Q: The target is the HTH-type transcriptional regulator CynR from Enterobacterales, with this sequence: MLSRHINYFLAVAEHGSFTRAASVLHVSQPALSQQIRQLEESLGVPLFDRSGRTIRLTDAGEVWRQYASRALQELGGG

The starting nanobody, numbered sequentially along its chain, is: EVQLVESGGGLVQPGRSLTLSCAASGFTLSTGYNGWYRQAPGKQRELVAAIFDDLIFYADSVKGRFTISRDNAKNSIYLQMNSLRPEDTALYYCAISKLDPRGGIVYVQAPYWGQGTQVTVSS

Predicted structure:
Amino acid sequence: MLSRHINYFLAVAEHGSFTRAASVLHVSQPALSQQIRQLEESLGVPLFDRSGRTIRLTDAGEVWRQYASRALQELGGG
Amino acid sequence: EVQLVESGGGLVQPGRSLTLSCAASGFTLSTGYNGWYRQAPGKQRELVAAIFDDLIFYADSVKGRFTISRDNAKNSIYLQMNSLRPEDTALYYCAISKLDPRGGIVYVQAPYWGQGTQVTVSS
Repeated sequence: MLSRHINYFLAVAEHGSFTRAASVLHVSQPALSQQIRQLEESLGVPLFDRSGRTIRLTDAGEVWRQYASRALQELGGG
Repeated sequence: EVQLVESGGGLVQPGRSLTLSCAASGFTLSTGYNGWYRQAPGKQRELVAAIFDDLIFYADSVKGRFTISRDNAKNSIYLQMNSLRPEDTALYYCAISKLDPRGGIVYVQAPYWGQGTQVTVSS
């Protein structure tokens, strides 16, 4: 698995859009999308449901979002 | 380094129960994302249940039948599987994922996987 900022995952979760998250993060949408796919492949489970009009978290994605958010809060405290 | 030892699989009749165990060493389970996955022949691996701190997830196909738990003193996670069905037949894996802080940035590490324990529910 490639090591990447978990902020990419959290940005997509927040905005419901790879394009919007990429704009906010100042990266290309293809690069962001590739990073998220690699994360999902390494975990063996989809984190986003892409079947509807908007991007939404799967149930596994929601658990991962809370894990990632807590980890970032711990770093901010240090 | 990190080692995961799974046990508790077997051959059982539909409607029966099994408890899977996963003992970890080289990693404190309470600090990471821990999950049970399964893979049936010819199918993709799927997440069955996961636990991080007080957060718990179950796949829809197992809700109400399976229960994940963690024993921090034994550094172990468990999967209690009740009301087993033939479609639950699969190789069950324990996995641990952790975050890797470096230089003020948090990276996601690849999961560590166990070897798997076979569950077979014969109809």

A: All structures and outcomes here are computed predictions, not laboratory measurements.

Q: The first trial puts L99R and I105N into the binder's CDR3. What happens?

A: Predicted binding is reduced. Two hydrophobic side chains give way to a charged one and a polar one. Neither this variant nor the start can be placed reliably on the target, so contacts cannot explain the difference. The start remains the running best.

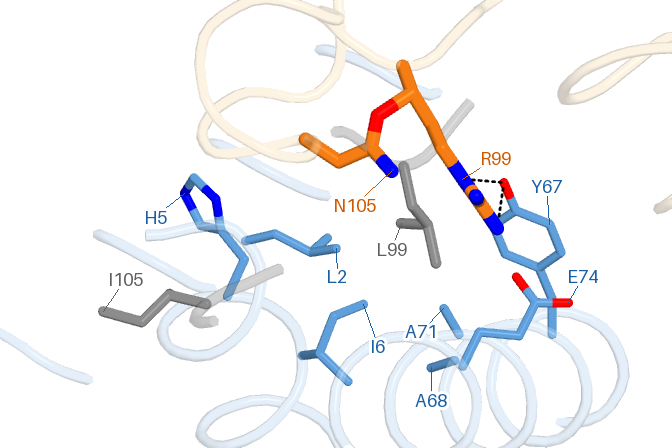
L99R and I105N near target His5, Ile6 and Tyr67, with old side chains in gray, new ones in orange and target residues in blue. Throughout, dashed lines are the polar contacts of just the one model drawn; the discussion ignores those that don't recur across predictions.

Q: What about L99I with R102Y, also in CDR3?

A: This pair reduces predicted binding too. Position 99 stays hydrophobic but branches closer to the backbone, while 102 trades a positive charge for an aromatic ring. There is still no dependable pose to interpret, and neither substitution is kept.

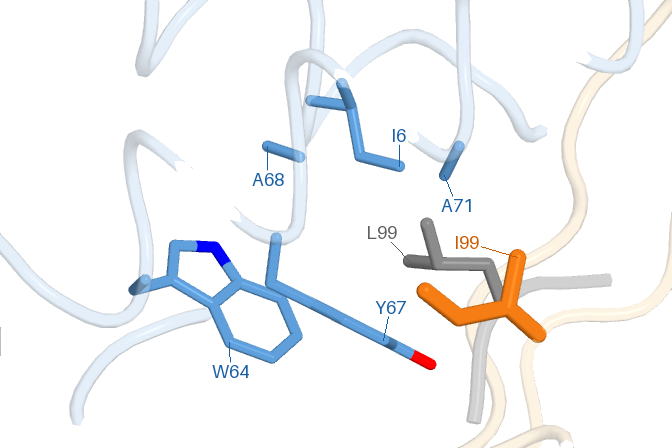
L99I with target Ile6, Trp64 and Tyr67.

Q: And L99R paired with V108F?

A: Again, predicted binding is reduced relative to the start. CDR3 acquires a charge and a bulky ring, but its placement remains too uncertain to say which matters.

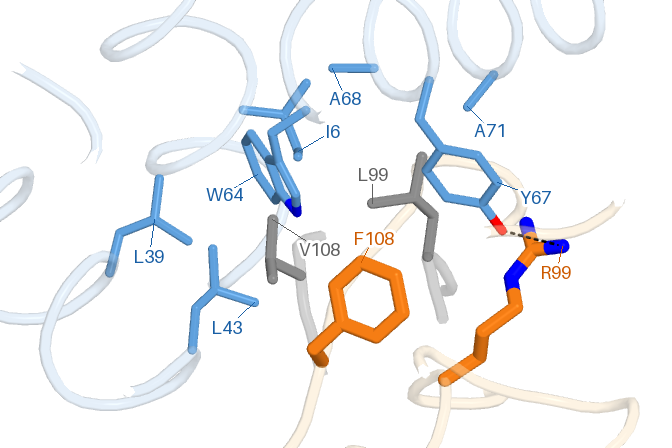
V108F and L99R with target Leu43, Trp64 and Tyr67.

Q: How does F52I in CDR2 do alongside L99I?

A: Predicted binding is greatly improved, and this becomes the running best. The binder now has a well-defined pose, with both Ile52 and Ile99 resting against Trp64 and Tyr67 on a target helix. Compact, branched hydrocarbons plausibly fit these aromatic rings well. L99I gives no improvement when paired with R102Y, but neither isoleucine is tested alone, so the credit belongs to the pair.

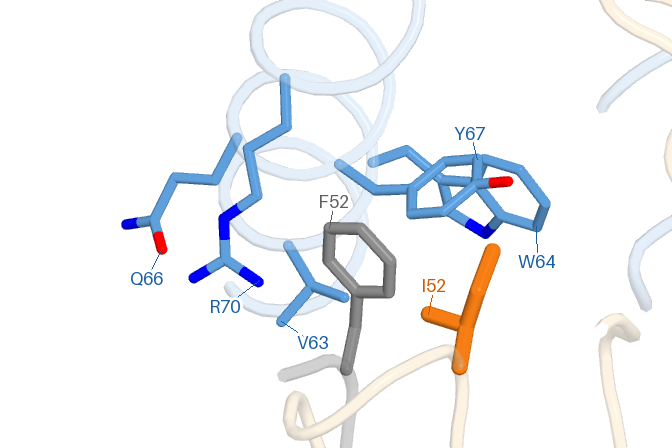
F52I beside target Val63, Trp64 and Tyr67.

Q: On that background, what do F57N in CDR2 and P101S in CDR3 do?

A: They reduce predicted binding. The binder's Phe57 lies against target Val45, Ala60 and Val63; asparagine hydrogen-bonds to the Ala60 backbone but leaves Val45. Serine gives up the proline's contacts with target Ala71 and Leu75. The binder also shifts, and its Tyr33 loses a hydrogen bond to the target's Leu43 backbone. One new polar contact seems poor compensation for the lost packing.

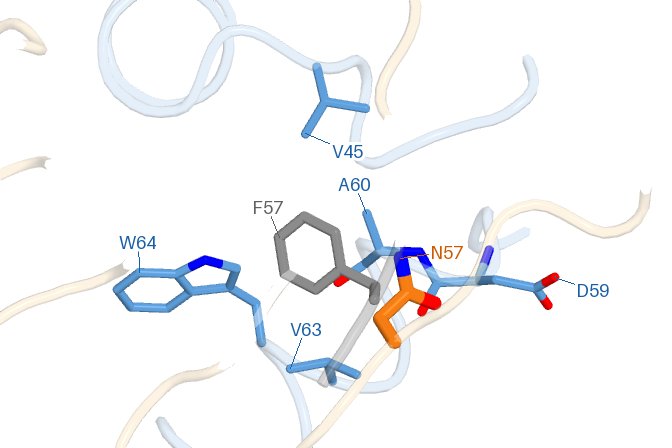
F57N with target Val45, Asp59, Ala60 and Val63.

Q: What comes of V108L and Q109T in CDR3?

A: The result is reduced predicted binding. The binder's Val108 touches target Trp64 and shares a backbone hydrogen bond with Arg4, whereas leucine meets target Leu43 instead. Threonine loses the glutamine's faint contacts with target Leu2 and Ser3. The backbone bond between binder Val106 and target Ile6 also goes, suggesting that the pair disturbs how CDR3 lines up with the target's N-terminal strand.

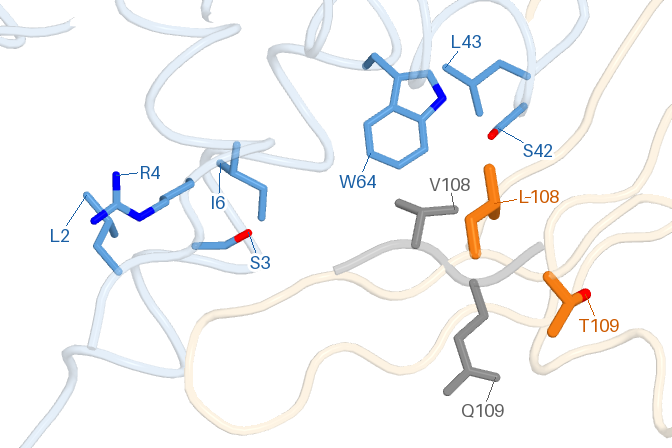
V108L and Q109T with target Leu2, Arg4, Leu43 and Trp64.

Q: Suppose L55W in CDR2 is combined with V106N?

A: Predicted binding is sharply reduced, and no reliable pose remains. In the running best, Leu55 nestles among target Val63, Gln66, Tyr67 and Arg70, while binder Val106 contacts target Ile6 and Leu72. Tryptophan may be too large for the first site, and asparagine too polar for the second.

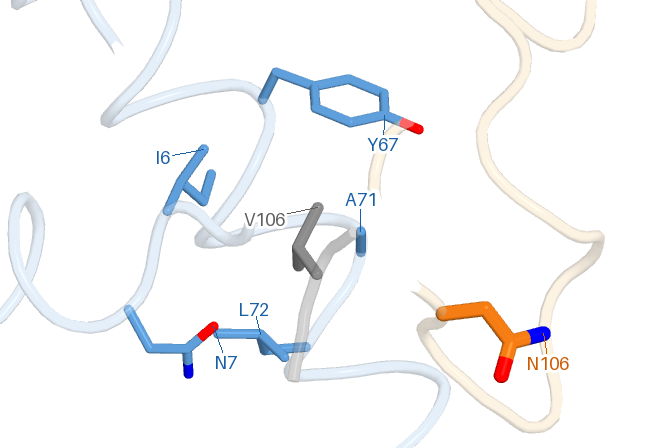
V106N laid onto the earlier design's pose, near target Ile6, Asn7 and Leu72.

Q: How about D53S in CDR2 with V106G?

A: There is a large reduction in predicted binding, and the binder's placement becomes uncertain. Its Asp53 ordinarily leans on target Tyr67 and forms a salt bridge with Arg70, which neutral serine cannot do. Glycine removes the side chain that meets target Ile6 and Leu72, and may loosen the loop. Either loss could be responsible.

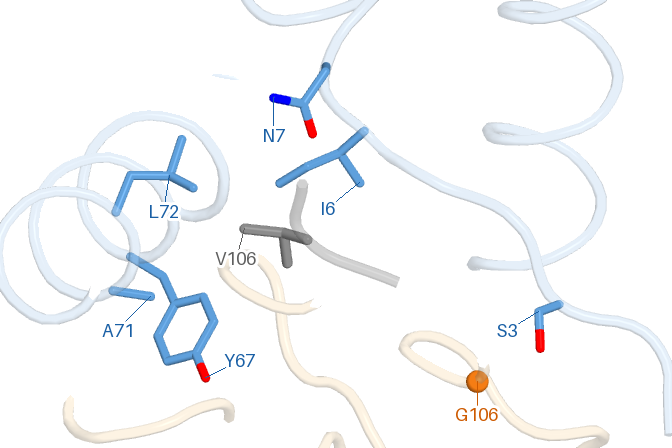
V106G superimposed on the earlier design's pose, with target Ile6, Tyr67 and Leu72.

Q: What do the neighboring substitutions I105T and V106I give?

A: Improved predicted binding, so both join the running best. Binder Ile105 touches target His5 and Asn7; threonine keeps the Asn7 contact and adds a hydrogen bond to it, although binder Gly104 loses its own. Isoleucine at 106 preserves the backbone bond to target Ile6 and extends the packing from Ile6 and Leu72 to Tyr67, Ala68 and Ala71. Its extra carbon probably fills this hydrophobic site better, though the two contributions cannot be separated.

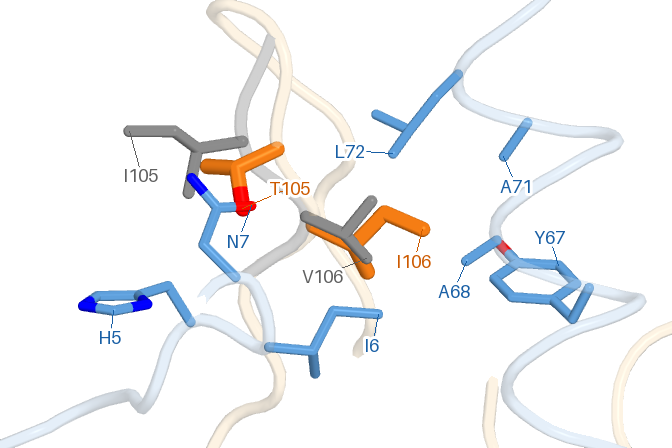
V106I and I105T among target Ile6, Asn7, Tyr67, Ala68 and Leu72.

Q: From there, what is the effect of I56M in CDR2 and I106D?

A: Predicted binding is reduced. Position 56 only grazes target Val63 with either side chain. Aspartate at 106 holds none of the isoleucine's contacts, consistent with the cost of burying a charge among hydrophobic groups. The binder moves and gains contacts through its Pro101 and Arg102, but loses hydrogen bonds to target Asn7 and Arg4.

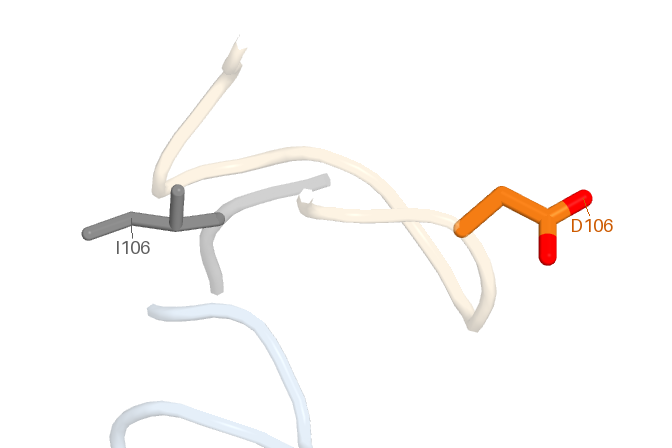
I106D with the old binder laid onto the new pose and no target residue close enough to draw.

Q: And D54L in CDR2, with I99L restoring the starting leucine?

A: Together they greatly reduce predicted binding. Binder Asp54 forms a salt bridge with target Arg70, while leucine there finds no lasting partner. Position 99 touches target Tyr67 either way. Binder Leu55 also loses target Arg70, and binder Val108 loses target Leu43. The missing charge is a plausible cause, but the altered branching at 99 may matter too.

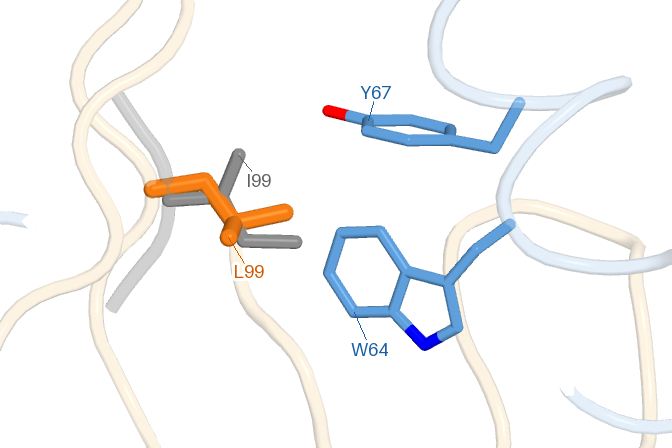
I99L next to target Trp64 and Tyr67.

Q: What if CDR2 takes both I52M and L55W?

A: Predicted binding is much reduced, leaving no trustworthy pose. Flexible methionine replaces the isoleucine lying against target Trp64 and Tyr67, and a large double ring replaces the leucine on the same target helix. Both trials containing L55W lose a defined pose, which suggests crowding, although neither isolates it.

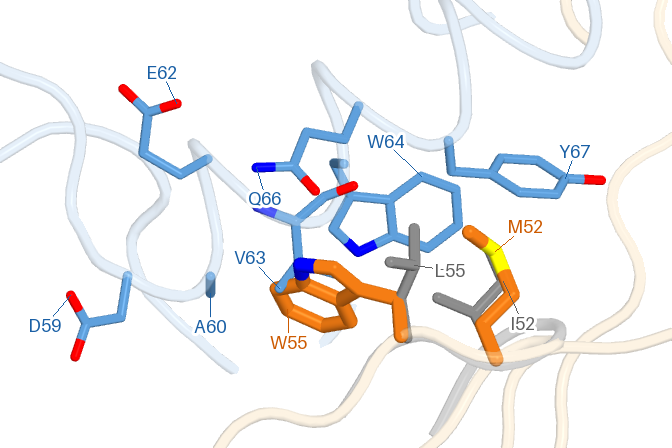
L55W and I52M laid onto the earlier design's pose, by target Val63, Trp64, Gln66 and Tyr67.

Q: How does Y33F in CDR1 fare with G104Y in CDR3?

A: The pair strongly reduces predicted binding. Phenylalanine still lies against target Leu43 and Trp64, but lacks the hydroxyl that bonds to the Leu43 backbone. Position 104, previously in only glancing contact, gains a backbone hydrogen bond to target Asn7. Meanwhile, binder Asp53 loses its salt bridge to target Arg70. The hydroxyl may help seat the binder, or the added bulk at 104 may strain the loop.

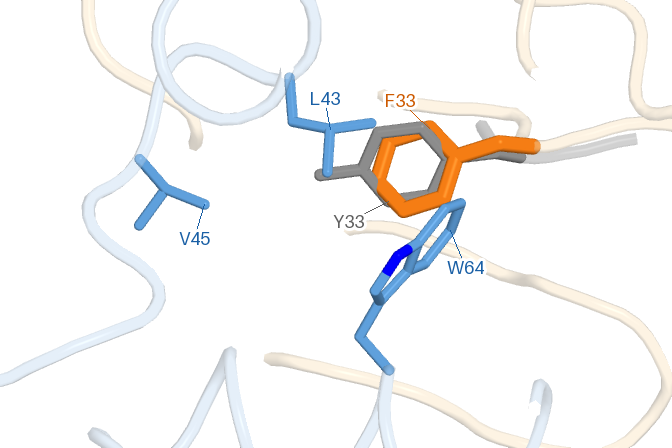
Y33F with target Leu43, Val45 and Trp64.

Q: What follows from F57Y and I99G?

A: A steep reduction in predicted binding, with no clear placement of the binder. Tyrosine adds a hydroxyl to a ring facing the target's nonpolar Val45, Ala60 and Val63, and glycine removes the side chain that meets target Tyr67. Both could weaken hydrophobic packing.

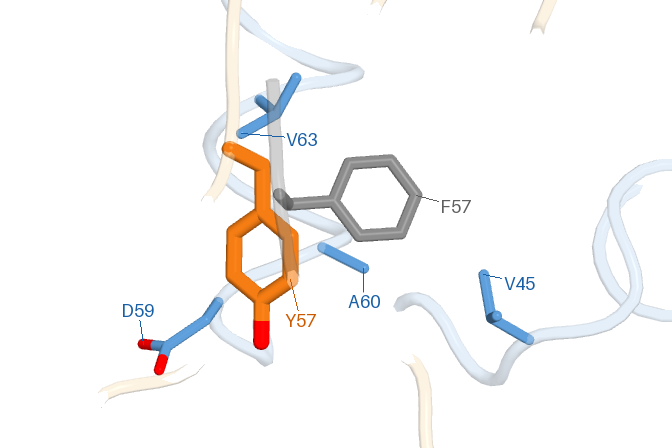
F57Y near target Val45, Ala60 and Val63.

Q: And F57L together with V108T?

A: Here too, predicted binding is greatly reduced and the pose is uncertain. Leucine remains hydrophobic but lacks phenylalanine's broad face. Threonine resembles valine in shape, yet brings a hydroxyl to the spot against target Leu43 and Trp64. Shape may be the problem at 57, and polarity at 108.

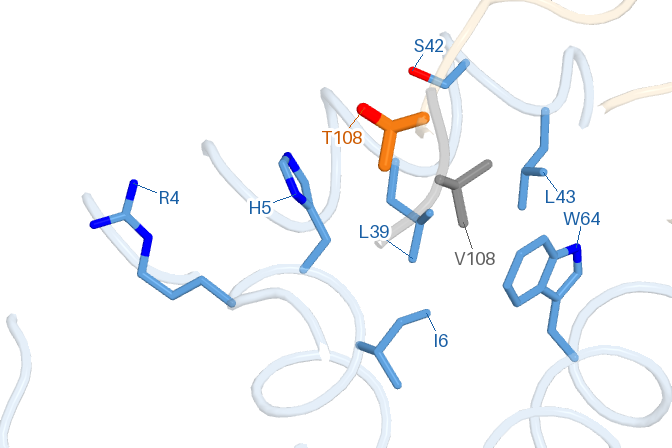
V108T with target Arg4, Leu43 and Trp64.

Q: What happens with T105S and Q109V?

A: They reduce predicted binding substantially. Serine keeps a hydroxyl but loses the threonine's hydrogen bond to target Asn7, merely brushing Ser3 and Leu75. Valine drops the glutamine's light contacts with target Leu2, Ser3 and Ser42. The binder settles differently, and its Tyr33 and framework Tyr37 both lose their bonds to the target's Leu43 backbone. The local contacts do not readily explain such a wide rearrangement.

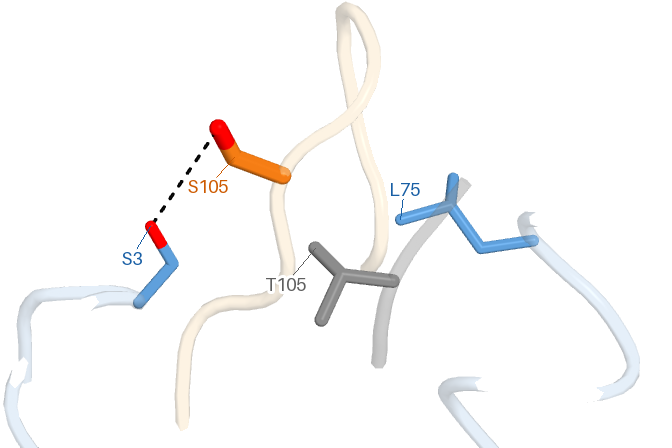
T105S with the old binder laid onto the new pose, near target Ser3 and Leu75.

Q: How do Y58R in CDR2 and Q109I compare with the running best?

A: Predicted binding is heavily reduced. Position 58 has no consistent target contact before or after, and 109 loses only marginal ones, so direct contacts explain little. The effect may be indirect: binder Tyr33 separates from target Leu43, and binder Asp53 from target Tyr67.

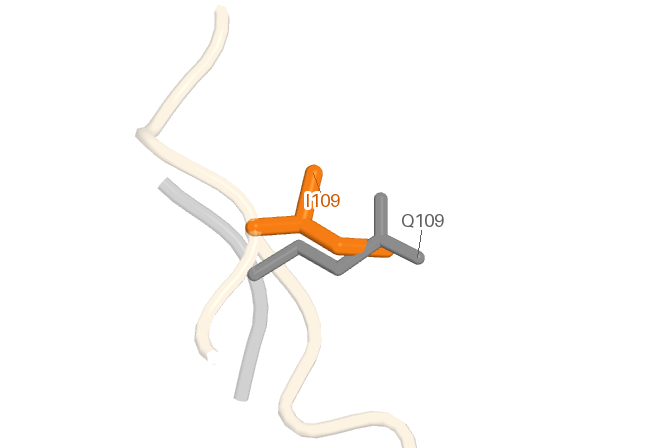
Q109I with the old binder laid onto the new pose and no target residue near enough to show.

Q: What about I56T with P101L?

A: Predicted binding is improved, and both substitutions are kept. Threonine at 56 skims target Val63 just as isoleucine does. Where the binder's Pro101 hardly reaches target Leu75, leucine packs against it, although binder Tyr107 loses contact with target Ser3. The longer hydrophobic side chain is the likelier explanation, but I56T could contribute.

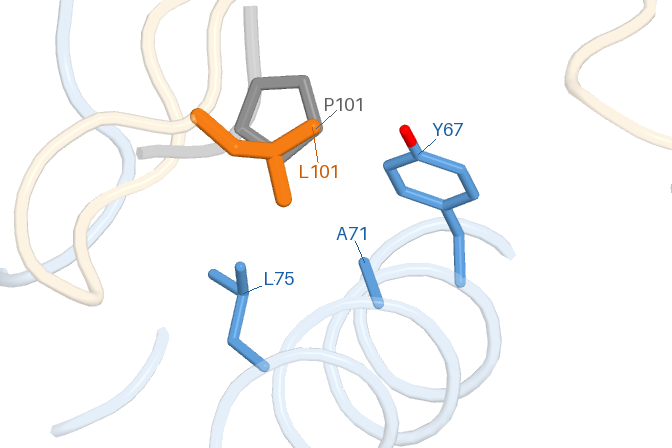
P101L with target Tyr67, Ala71 and Leu75.

Q: Which design is best overall?

A: The one carrying F52I, I56T, L99I, P101L, I105T and V106I. Its interface is confidently modelled, and its predicted binding is greatly improved over the start. Its sequence is: EVQLVESGGGLVQPGRSLTLSCAASGFTLSTGYNGWYRQAPGKQRELVAAIIDDLTFYADSVKGRFTISRDNAKNSIYLQMNSLRPEDTALYYCAISKIDLRGGTIYVQAPYWGQGTQVTVSS

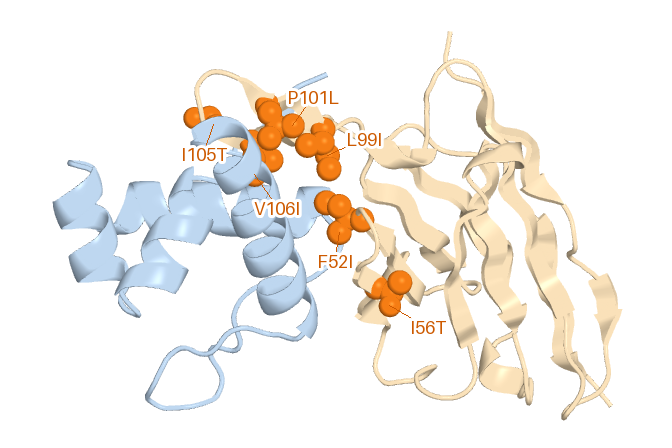
The whole final complex, with the target in pale blue, the binder in pale orange and side chains that differ from the start as orange spheres.

Q: So what does this target want from a binder?

A: The predictions favor closely fitted hydrophobic side chains along the target helix bearing Trp64 and Tyr67. The binder supplies Ile52, Leu55, Ile99 and Ile106 around Tyr67, Phe57 against the target's Val45, Ala60 and Val63, Val108 against its Leu43 and Trp64, and Leu101 against its Leu75.

They also favor specific polar partners around that core. Binder Asp53 and Asp54 pair with target Arg70, and framework Lys63 with target Asp59. The binder's Tyr33 and Tyr37 hydrogen-bond to the target's Leu43 backbone, and its Thr105 to target Asn7. CDR3 follows the target's N-terminal segment, with binder Ile106, Val108 and Ala110 making backbone bonds to target Ile6, Arg4 and Leu2, respectively.

Because the substitutions come in pairs, what to avoid at any one position is an inference. The predictions disfavor variants with polar groups at 57, 106 or 108, glycine at 99 or 106, or extra bulk at 55 or 108, as well as those that give up either aspartate, the Tyr33 hydroxyl or even the lightly engaged Gln109. They favor modest hydrophobic extensions at 101 and 106 that preserve the salt bridges and backbone pairing.